Fitting a nanobody to CutA

How does a protein grip a surface that mixes acidic side chains, aromatic rings and exposed backbone? Polar groups give up water when they are covered and need new partners in return, while rings need a close fit. That is the problem posed by this site on the divalent-cation tolerance protein CutA from Cyanophyceae.

Target sequence: MATYGIVLVTVDTQESAQEIAQALVGDRLAACVNLYPIHSVYTWEGKVEQAAEWQLIIKTDLALFPKIETALGMLHPYDVPEILAIPIHQGSEPYMAWLAHNTQSSG

Starting nanobody: QVQLVESGGGLVQAGGSLRLSCAASGFAVSDYGMGWYRQAPGKQRELVAAIKSSGITFYGDSVKGRFTISRGNAKNTVYLQMNSLSVEDTAVYYCARVDTIRHRPLEEEGYAYWGQGTQVTVSS

Predicted complex (target, then binder):
């Protein structure tokens, strides 16, 4: 089925989101990363909490997920970051070809 | 109830070594980011070393290559091995735990629980 997908990651500041995105694209661990501000609502220690955060949508080859997770362990400022992979069910052929070209060793 | 108790400080000659221990209670040291900070007289508290719950470690620039942070999960203890000490390493050393896993173990503001500190004095 699809080896390509998106990886969802959140972080507290725009600066950290931009640093993570630039590192992943620069290392060809992602073809593209979208960034946008979000408002998160979550439960922690029995209480409902909320925070302003930044959402990263990382477009990549999911075969790279172990490398992405390792890179995020070094780059992400959180102790335990949210890192979730979702396979792409369908994408337009020209875009998927571009994604494939930009997410492997540059040789 | 979260408690952190540092030990192992003392007087040491320049070039020497010390191992600091931080005994933790009320939580497992493997479940949270942990850090060592230090404060010299008249200076701001600074990061020495941090270890994420994942086990990934980070070091302040002035201590890279000389200090090692580690955990003994069976003893529920965090360690700081300090080698090649110099007079600039003289400070009170504090052990700390992050508030939650969404807090930053590389930033002082991400820590909510602190030990009492242990004095390290390096003589020339």
């Amino acid at each position: 089925m699809a080896t390509y997908g998106i990886v969802l990651v959140t972080v507290d500041t725009q600066e950290s989101a931009q640093e993570i995105a630039q590192a992943l694209v620069g290392d060809r661990l992602a073809a593209c990363v979208n960034l946008y501000p979000i408002h998160s609502v979550y439960t922690w220690e029995g209480k409902v909490e909320q925070a302003a955060e930044w959402q990263l949508i990382i477009k990549t080859d999911l075969a790279l997920f172990p490398k992405i997770e390792t890179a995020l362990g070094m780059l992400h400022p959180y102790d335990v970051p949210e890192i979730l992979a979702i396979p792409i069910h369908q994408g337009s052929e020209p875009y998927m070809a571009w994604l494939a070209h930009n997410t492997q060793s540059s040789g | 109830q979260v408690q952190l108790v540092e030990s192992g400080g003392g007087l040491v000659q320049a070039g020497g070594s010390l191992r600091l221990s931080c005994a933790a209670s009320g939580f497992a040291v493997s479940d949270y980011g942990m850090g060592w900070y230090r404060q010299a007289p008249g200076k701001q508290r600074e990061l020495v070393a941090a270890i994420k719950s994942s086990g990934i470690t980070f070091y302040g620039d002035s201590v890279k290559g000389r200090f090692t942070i580690s955990r003994g999960n069976a003893k529920n203890t965090v360690y700081l091995q300090m080698n090649s000490l110099s007079v600039e390493d003289t400070a009170v050393y504090y052990c700390a735990r992050v508030d939650t896993i969404r807090h930053r173990p590389l930033e002082e503001e991400g820590y909510a629980y602190w030990g009492q500190g242990t004095q390290v004095t390096v003589s020339s």

All structures and outcomes here are computed, and none has been tested in the lab. Numbering runs sequentially along each chain, without an antibody scheme. Substitutions are always in the nanobody, and each design is made from and compared with the best design so far.

At the start, the nanobody's CDR2 loop sits at the end of a target helix, around CutA's Gly73 and Met74. CDR3 follows the target loop from Pro77 to Val80 and reaches strands carrying CutA's Tyr42, Trp44 and Glu53. CDR1 also touches that target loop.

Q: What happens with p.Lys52Leu in CDR2 and p.Val98Arg in CDR3?

A: Predicted affinity falls sharply. Lys52 donates hydrogen bonds to the backbone of CutA's Gly73, His76 and Tyr78, which a leucine side chain cannot do. Val98 only grazes the target's Asp79, and arginine may crowd that spot. The variant has no reliable placement, and either substitution could be responsible.

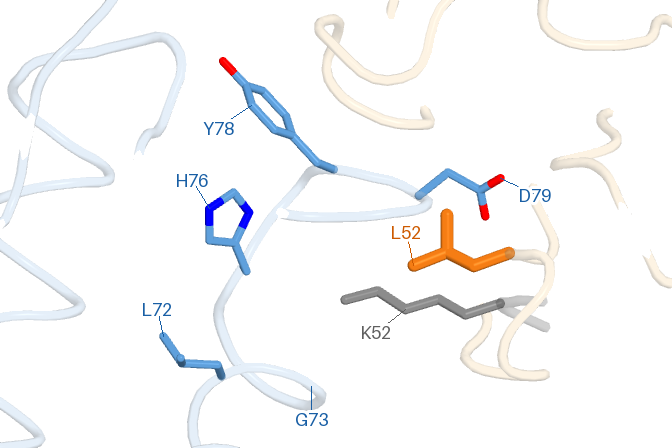
p.Lys52Leu near CutA's Gly73, His76 and Tyr78, with the old side chain gray, the new one orange and target residues blue. Here and below, any dashes link polar atoms that lie close in one sampled model; a bond that most other predictions lack is treated as absent in the text.

Q: How about p.Tyr32Arg in CDR1 with p.Ile101Tyr in CDR3?

A: Predicted affinity is about the same, so the starting design stays. Tyr32 skims CutA's Asp79, whereas Arg32 lies against the target's Trp44 and forms a salt bridge with its Glu45. Tyr101 keeps isoleucine's contacts. Elsewhere, the nanobody's Val98 settles against the target's Asp79 and its Ile56 loses the target's Met74. New contacts need not add up to a gain.

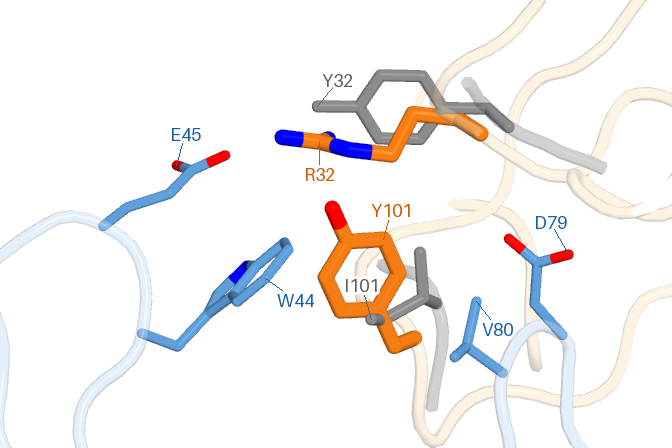
p.Tyr32Arg and p.Ile101Tyr with CutA's Trp44, Glu45, Asp79 and Val80.

Q: What does p.Ile101Val do?

A: It is computed to be roughly neutral and is not kept. The shorter valine loses isoleucine's contact with CutA's Trp44, but still touches the target's Val80 and bonds to the backbone there and at Asp79. This suggests that the main chain matters more here than side-chain size.

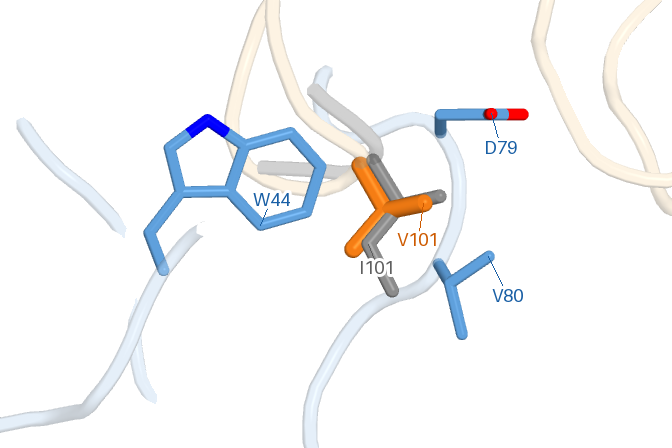
p.Ile101Val beside CutA's Trp44, Asp79 and Val80.

Q: And p.Ser53Pro in CDR2?

A: This design is expected to be a much weaker binder. Ser53 hydrogen-bonds to CutA's Asp79 through both backbone and side chain. Proline has neither an amide hydrogen nor a hydroxyl to offer the acid, which may be why no dependable complex emerges.

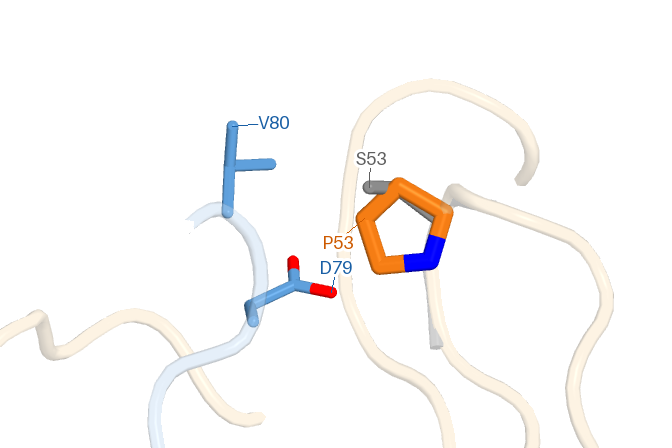
p.Ser53Pro laid onto the earlier design's pose, near CutA's Asp79 and Val80.

Q: How does p.Pro105Lys in CDR3 fare?

A: Predicted affinity falls. Pro105 rests against CutA's Asp79, and with lysine the nanobody's position becomes uncertain. A positive charge near an acid looks attractive, but proline's compact ring and its restraint on the loop may be worth more.

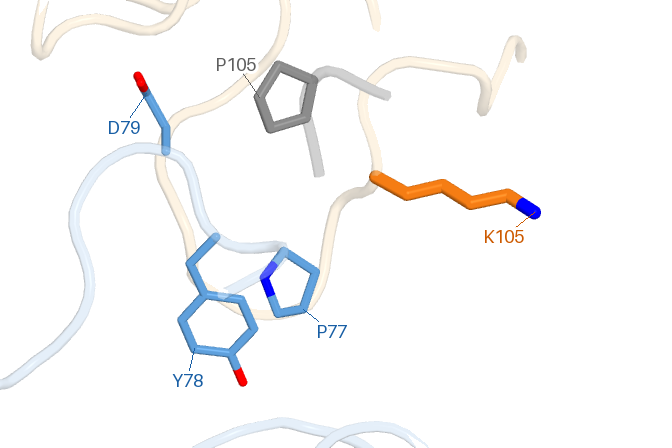
p.Pro105Lys superimposed on the earlier pose, with CutA's Pro77, Tyr78 and Asp79.

Q: What is the effect of p.Gly33Leu in CDR1?

A: It is computed to be unfavorable. The backbone of Gly33 hydrogen-bonds to CutA's Asp79, while the leucine variant finds no clear binding arrangement. Having no side chain probably lets glycine make that close approach.

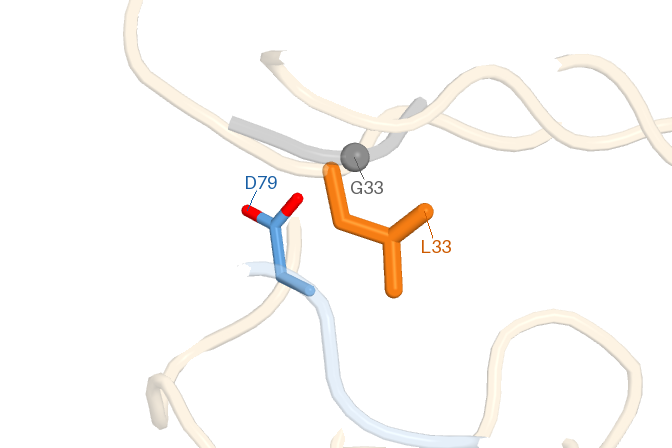
p.Gly33Leu next to CutA's Asp79.

Q: What about p.Phe58Tyr in CDR2?

A: The design is expected to be a weaker binder. Either ring only brushes Gly73 and Met74 on the target helix, so the contacts do not explain the cost of the added hydroxyl.

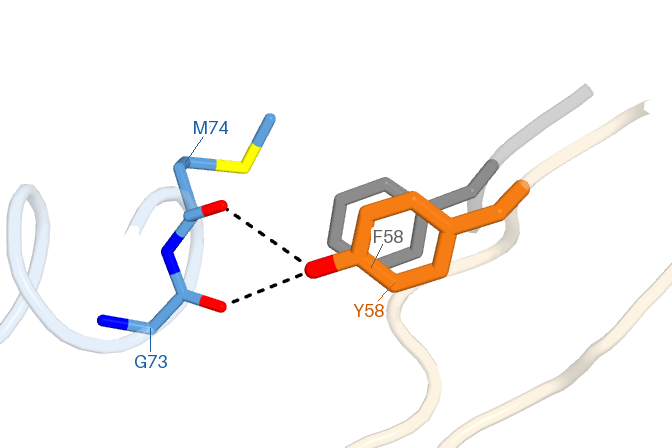
p.Phe58Tyr beside CutA's Gly73 and Met74.

Q: What does p.His103Ser in CDR3 do?

A: Predicted affinity rises sharply, and this becomes the best design so far. Histidine and serine make the same main-chain hydrogen bond with the backbone of CutA's Asp79, so no new bond at this position accounts for the gain. A small side chain may let the loop settle with less strain. Ser103 is carried forward.

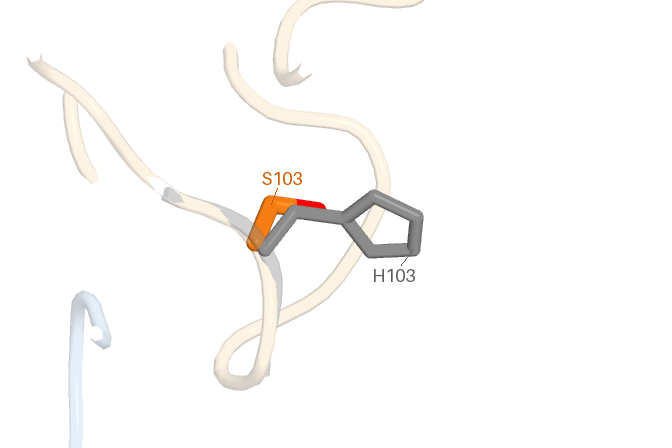
p.His103Ser, with no target residue close enough to be drawn.

Q: What follows from p.Tyr32Glu with p.Val98His?

A: The pair is computed to be strongly unfavorable. In the best design so far, Tyr32 leans on CutA's Trp44 and Val98 lies at the fringe of the target's Asp79. The variant cannot be placed with confidence. Glutamate removes a ring and may be repelled by the target's Glu45, while histidine may be too bulky, but the effects cannot be separated.

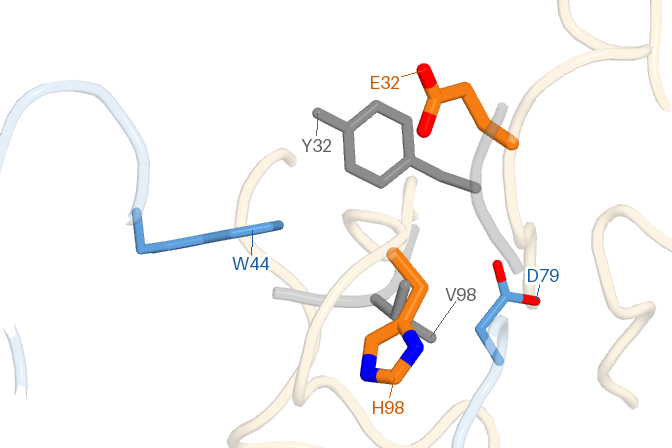
p.Tyr32Glu and p.Val98His with CutA's Trp44 and Asp79.

Q: And p.Tyr32Glu paired with p.Gly33Ser?

A: Predicted affinity falls steeply. Both CDR1 contacts are at stake, the ring against CutA's Trp44 and the backbone bond to its Asp79, and the resulting complex is poorly defined. Sharing Glu32 with the previous design makes the added acid a suspect, though losing glycine could also contribute.

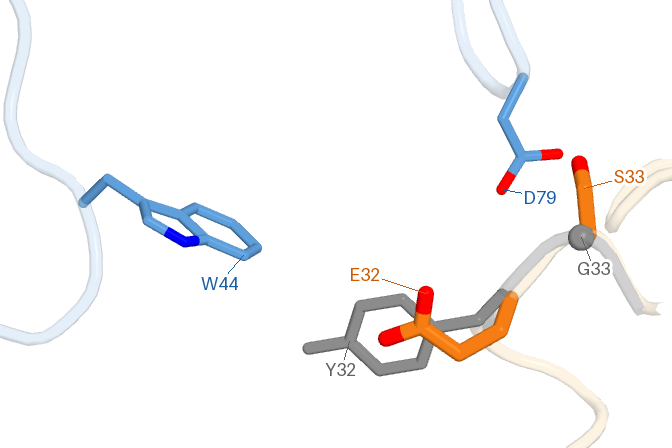
p.Tyr32Glu and p.Gly33Ser laid onto the earlier pose, near CutA's Trp44 and Asp79.

Q: How do p.Lys52Tyr and p.Arg102Trp fare together?

A: This design is expected to be a weaker binder. Tyr52 lies against CutA's Asp79 in place of lysine's bonds to the target backbone. In CDR3, Trp102 keeps arginine's contacts with the target's Tyr42 and Tyr78 and adds its Trp44, but gives up the salt bridge to its Glu53. The nanobody's Phe58 also loses contact with the target's Met74. Extra aromatic surface apparently does not repay the lost polar bonds.

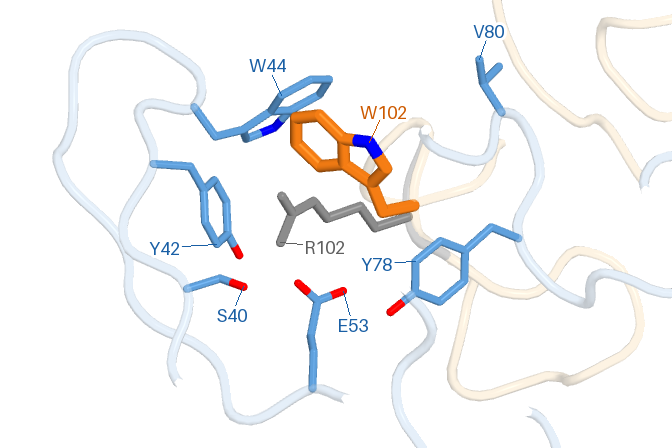
p.Arg102Trp among CutA's Tyr42, Trp44, Glu53 and Tyr78.

Q: What happens with p.Lys52Leu and p.Ser53Val?

A: Predicted affinity falls a long way. Leu52 loses lysine's hydrogen bonds and hardly reaches CutA's Tyr78 and Asp79. Val53 keeps its backbone bond to that aspartate but trades the hydroxyl bond for nonpolar contact with the target's Asp79 and Val80. The nanobody's Pro105 gains contact with the target's Tyr78. The likely cost is polar target groups left without partners.

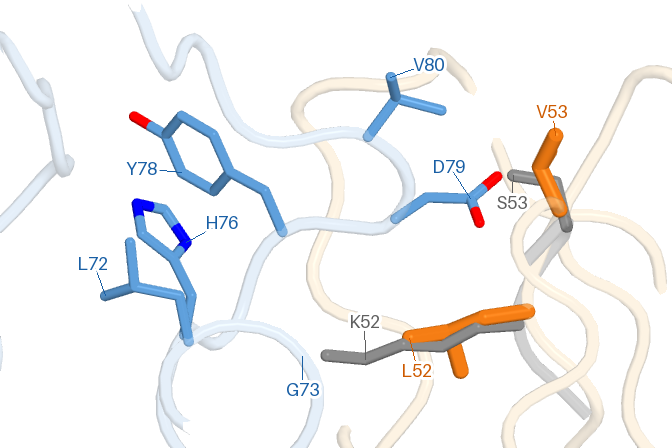
p.Lys52Leu and p.Ser53Val facing CutA's Gly73, His76, Tyr78, Asp79 and Val80.

Q: What about p.Pro105Tyr?

A: It is computed to be unfavorable. Where proline touches CutA's Asp79, tyrosine rests on the target's Pro77 and forms a backbone hydrogen bond with it, while the nanobody's Phe58 loses the target's Met74. As with lysine here, giving up proline may disturb the loop's shape.

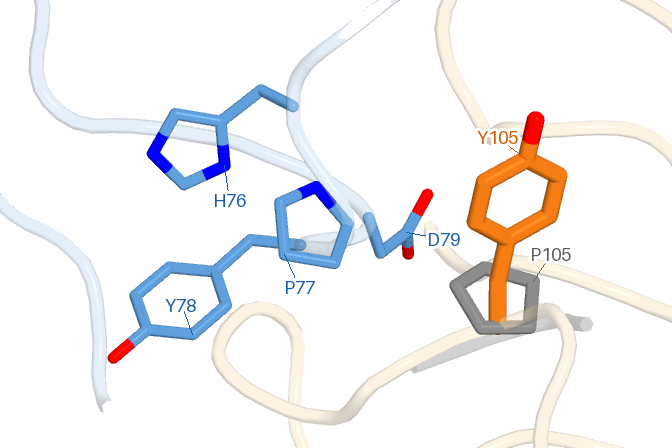
p.Pro105Tyr alongside CutA's His76, Pro77, Tyr78 and Asp79.

Q: What is the effect of p.Arg104Lys in CDR3?

A: Predicted affinity is essentially unchanged, and arginine stays. Lysine preserves the salt bridge with CutA's Asp12 and the contact with its Pro77, but drops the hydrogen bond to its Ser16. A positive charge on a long stalk seems to be sufficient.

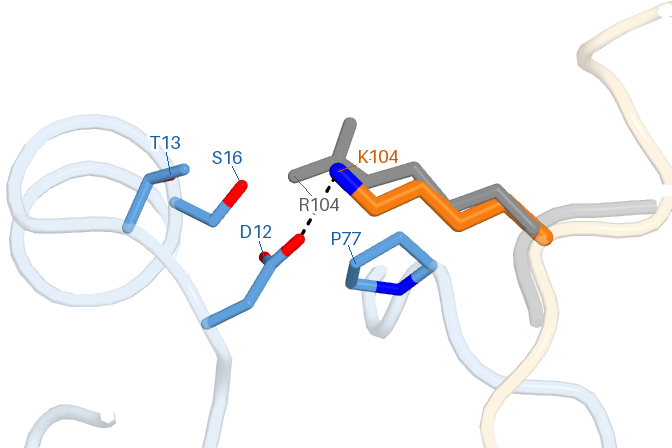
p.Arg104Lys with CutA's Asp12, Thr13, Ser16 and Pro77.

Q: How do p.Ser103Thr and p.Tyr113His in CDR3 fare?

A: Predicted affinity falls. Thr103 retains the backbone bond with CutA's Asp79, while His113 lacks even tyrosine's faint contact with the target's Glu45. Threonine's branch may crowd the loop, or Tyr113 may help support it. This design cannot distinguish the two.

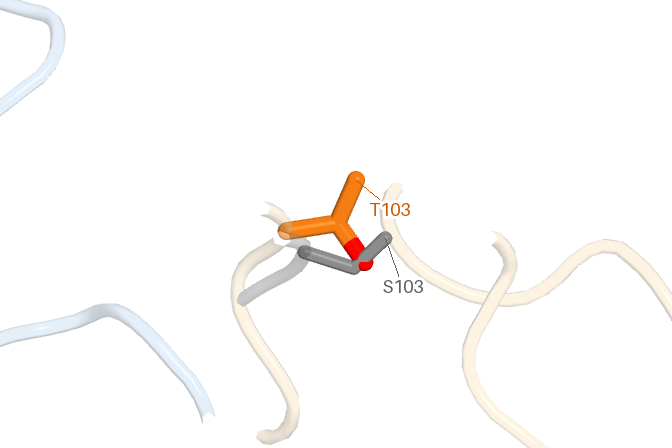
p.Ser103Thr, with no target residue near enough to show.

Q: What do p.Gly33Asn and p.Asp99Leu do?

A: The design is expected to be a far weaker binder. Gly33 supplies a backbone bond to CutA's Asp79, and Asp99 in CDR3 only skirts the target's Trp44. With both replaced, there is no trustworthy placement. That fits a need for glycine at 33, although Asp99 might also help shape its loop.

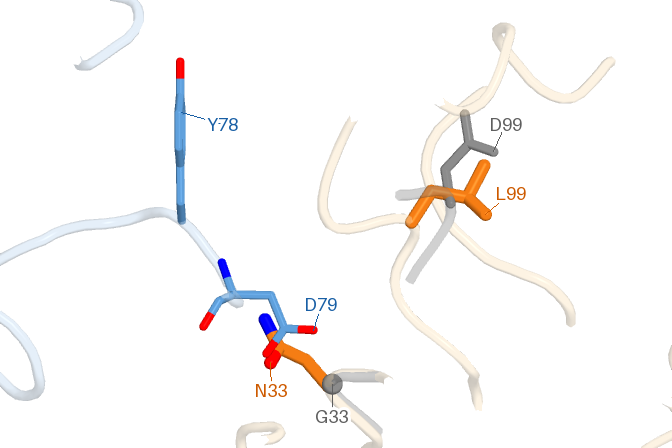
p.Gly33Asn and p.Asp99Leu overlaid on the earlier pose, near CutA's Tyr78 and Asp79.

Q: And p.Ser103Gln?

A: It is computed to be strongly unfavorable. The backbone bond with CutA's Asp79 persists, so the contacts give no explanation. Glutamine and histidine both trail serine by a wide margin, which suggests that the loop prefers a small residue here.

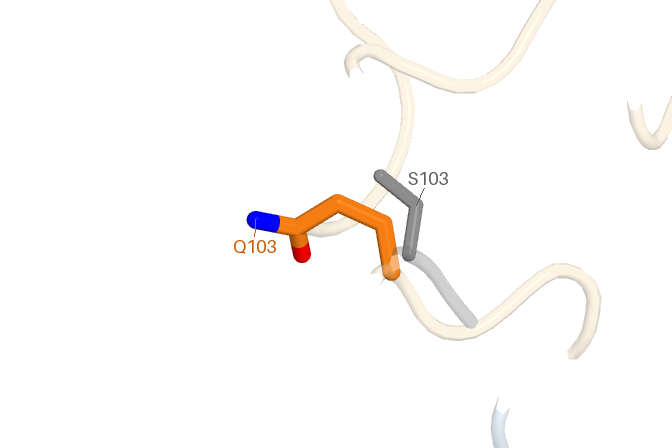
p.Ser103Gln, with no target residue within drawing distance.

Q: What happens with p.Thr100Ser and p.Ile101Pro in CDR3?

A: Predicted affinity rises, and both substitutions are kept. Ser100 touches CutA's Trp44 as threonine does. Pro101 preserves isoleucine's contacts with the target's Trp44 and Val80 and the backbone bonds with its Asp79 and Val80. The nanobody's Val98 now sits against that aspartate too. Proline may hold the loop in a suitable shape, but neither substitution can be credited alone.

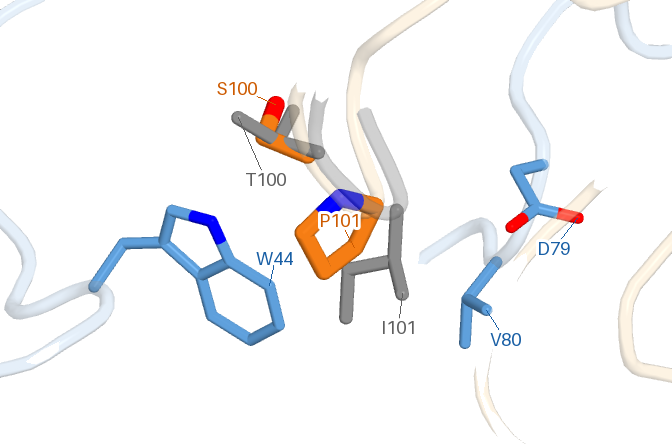
p.Thr100Ser and p.Ile101Pro with CutA's Trp44, Asp79 and Val80.

The best design overall carries p.Thr100Ser, p.Ile101Pro and p.His103Ser. It is expected to be a much stronger binder than the start, and its interface is modelled with confidence.

Final nanobody: QVQLVESGGGLVQAGGSLRLSCAASGFAVSDYGMGWYRQAPGKQRELVAAIKSSGITFYGDSVKGRFTISRGNAKNTVYLQMNSLSVEDTAVYYCARVDSPRSRPLEEEGYAYWGQGTQVTVSS

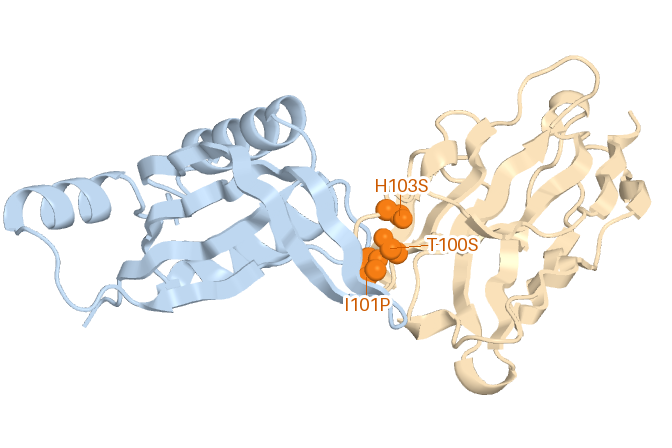
The final complex, with CutA pale blue, the nanobody pale orange and side chains that differ from the start as orange spheres.

The predictions favor a binder organized around CutA's Asp79 and the backbone beside it. The nanobody's Gly33, Ser53, Pro101 and Ser103 all hydrogen-bond to that residue through their main chains, while Lys52 serves the target backbone at Gly73, His76 and Tyr78. The preferred side chains are mostly compact: glycine at 33, serine at 53 and 103, proline at 105, and serine with proline at 100 and 101, although 101 also accepts other hydrophobic residues.

Around this center, the predictions favor positive charges at nanobody positions 102 and 104, facing CutA's Glu53 and Asp12, with either arginine or lysine at 104. They also favor phenylalanine at 58 and a side chain at 32 that can lie against the target's Trp44. They argue against bulk at 33 or 103 and against replacing Pro105. On the less direct evidence of paired substitutions, they also discourage an acid at 32, a large residue at 98, and trading the polar bonds of 52, 53 and 102 for hydrophobic contact.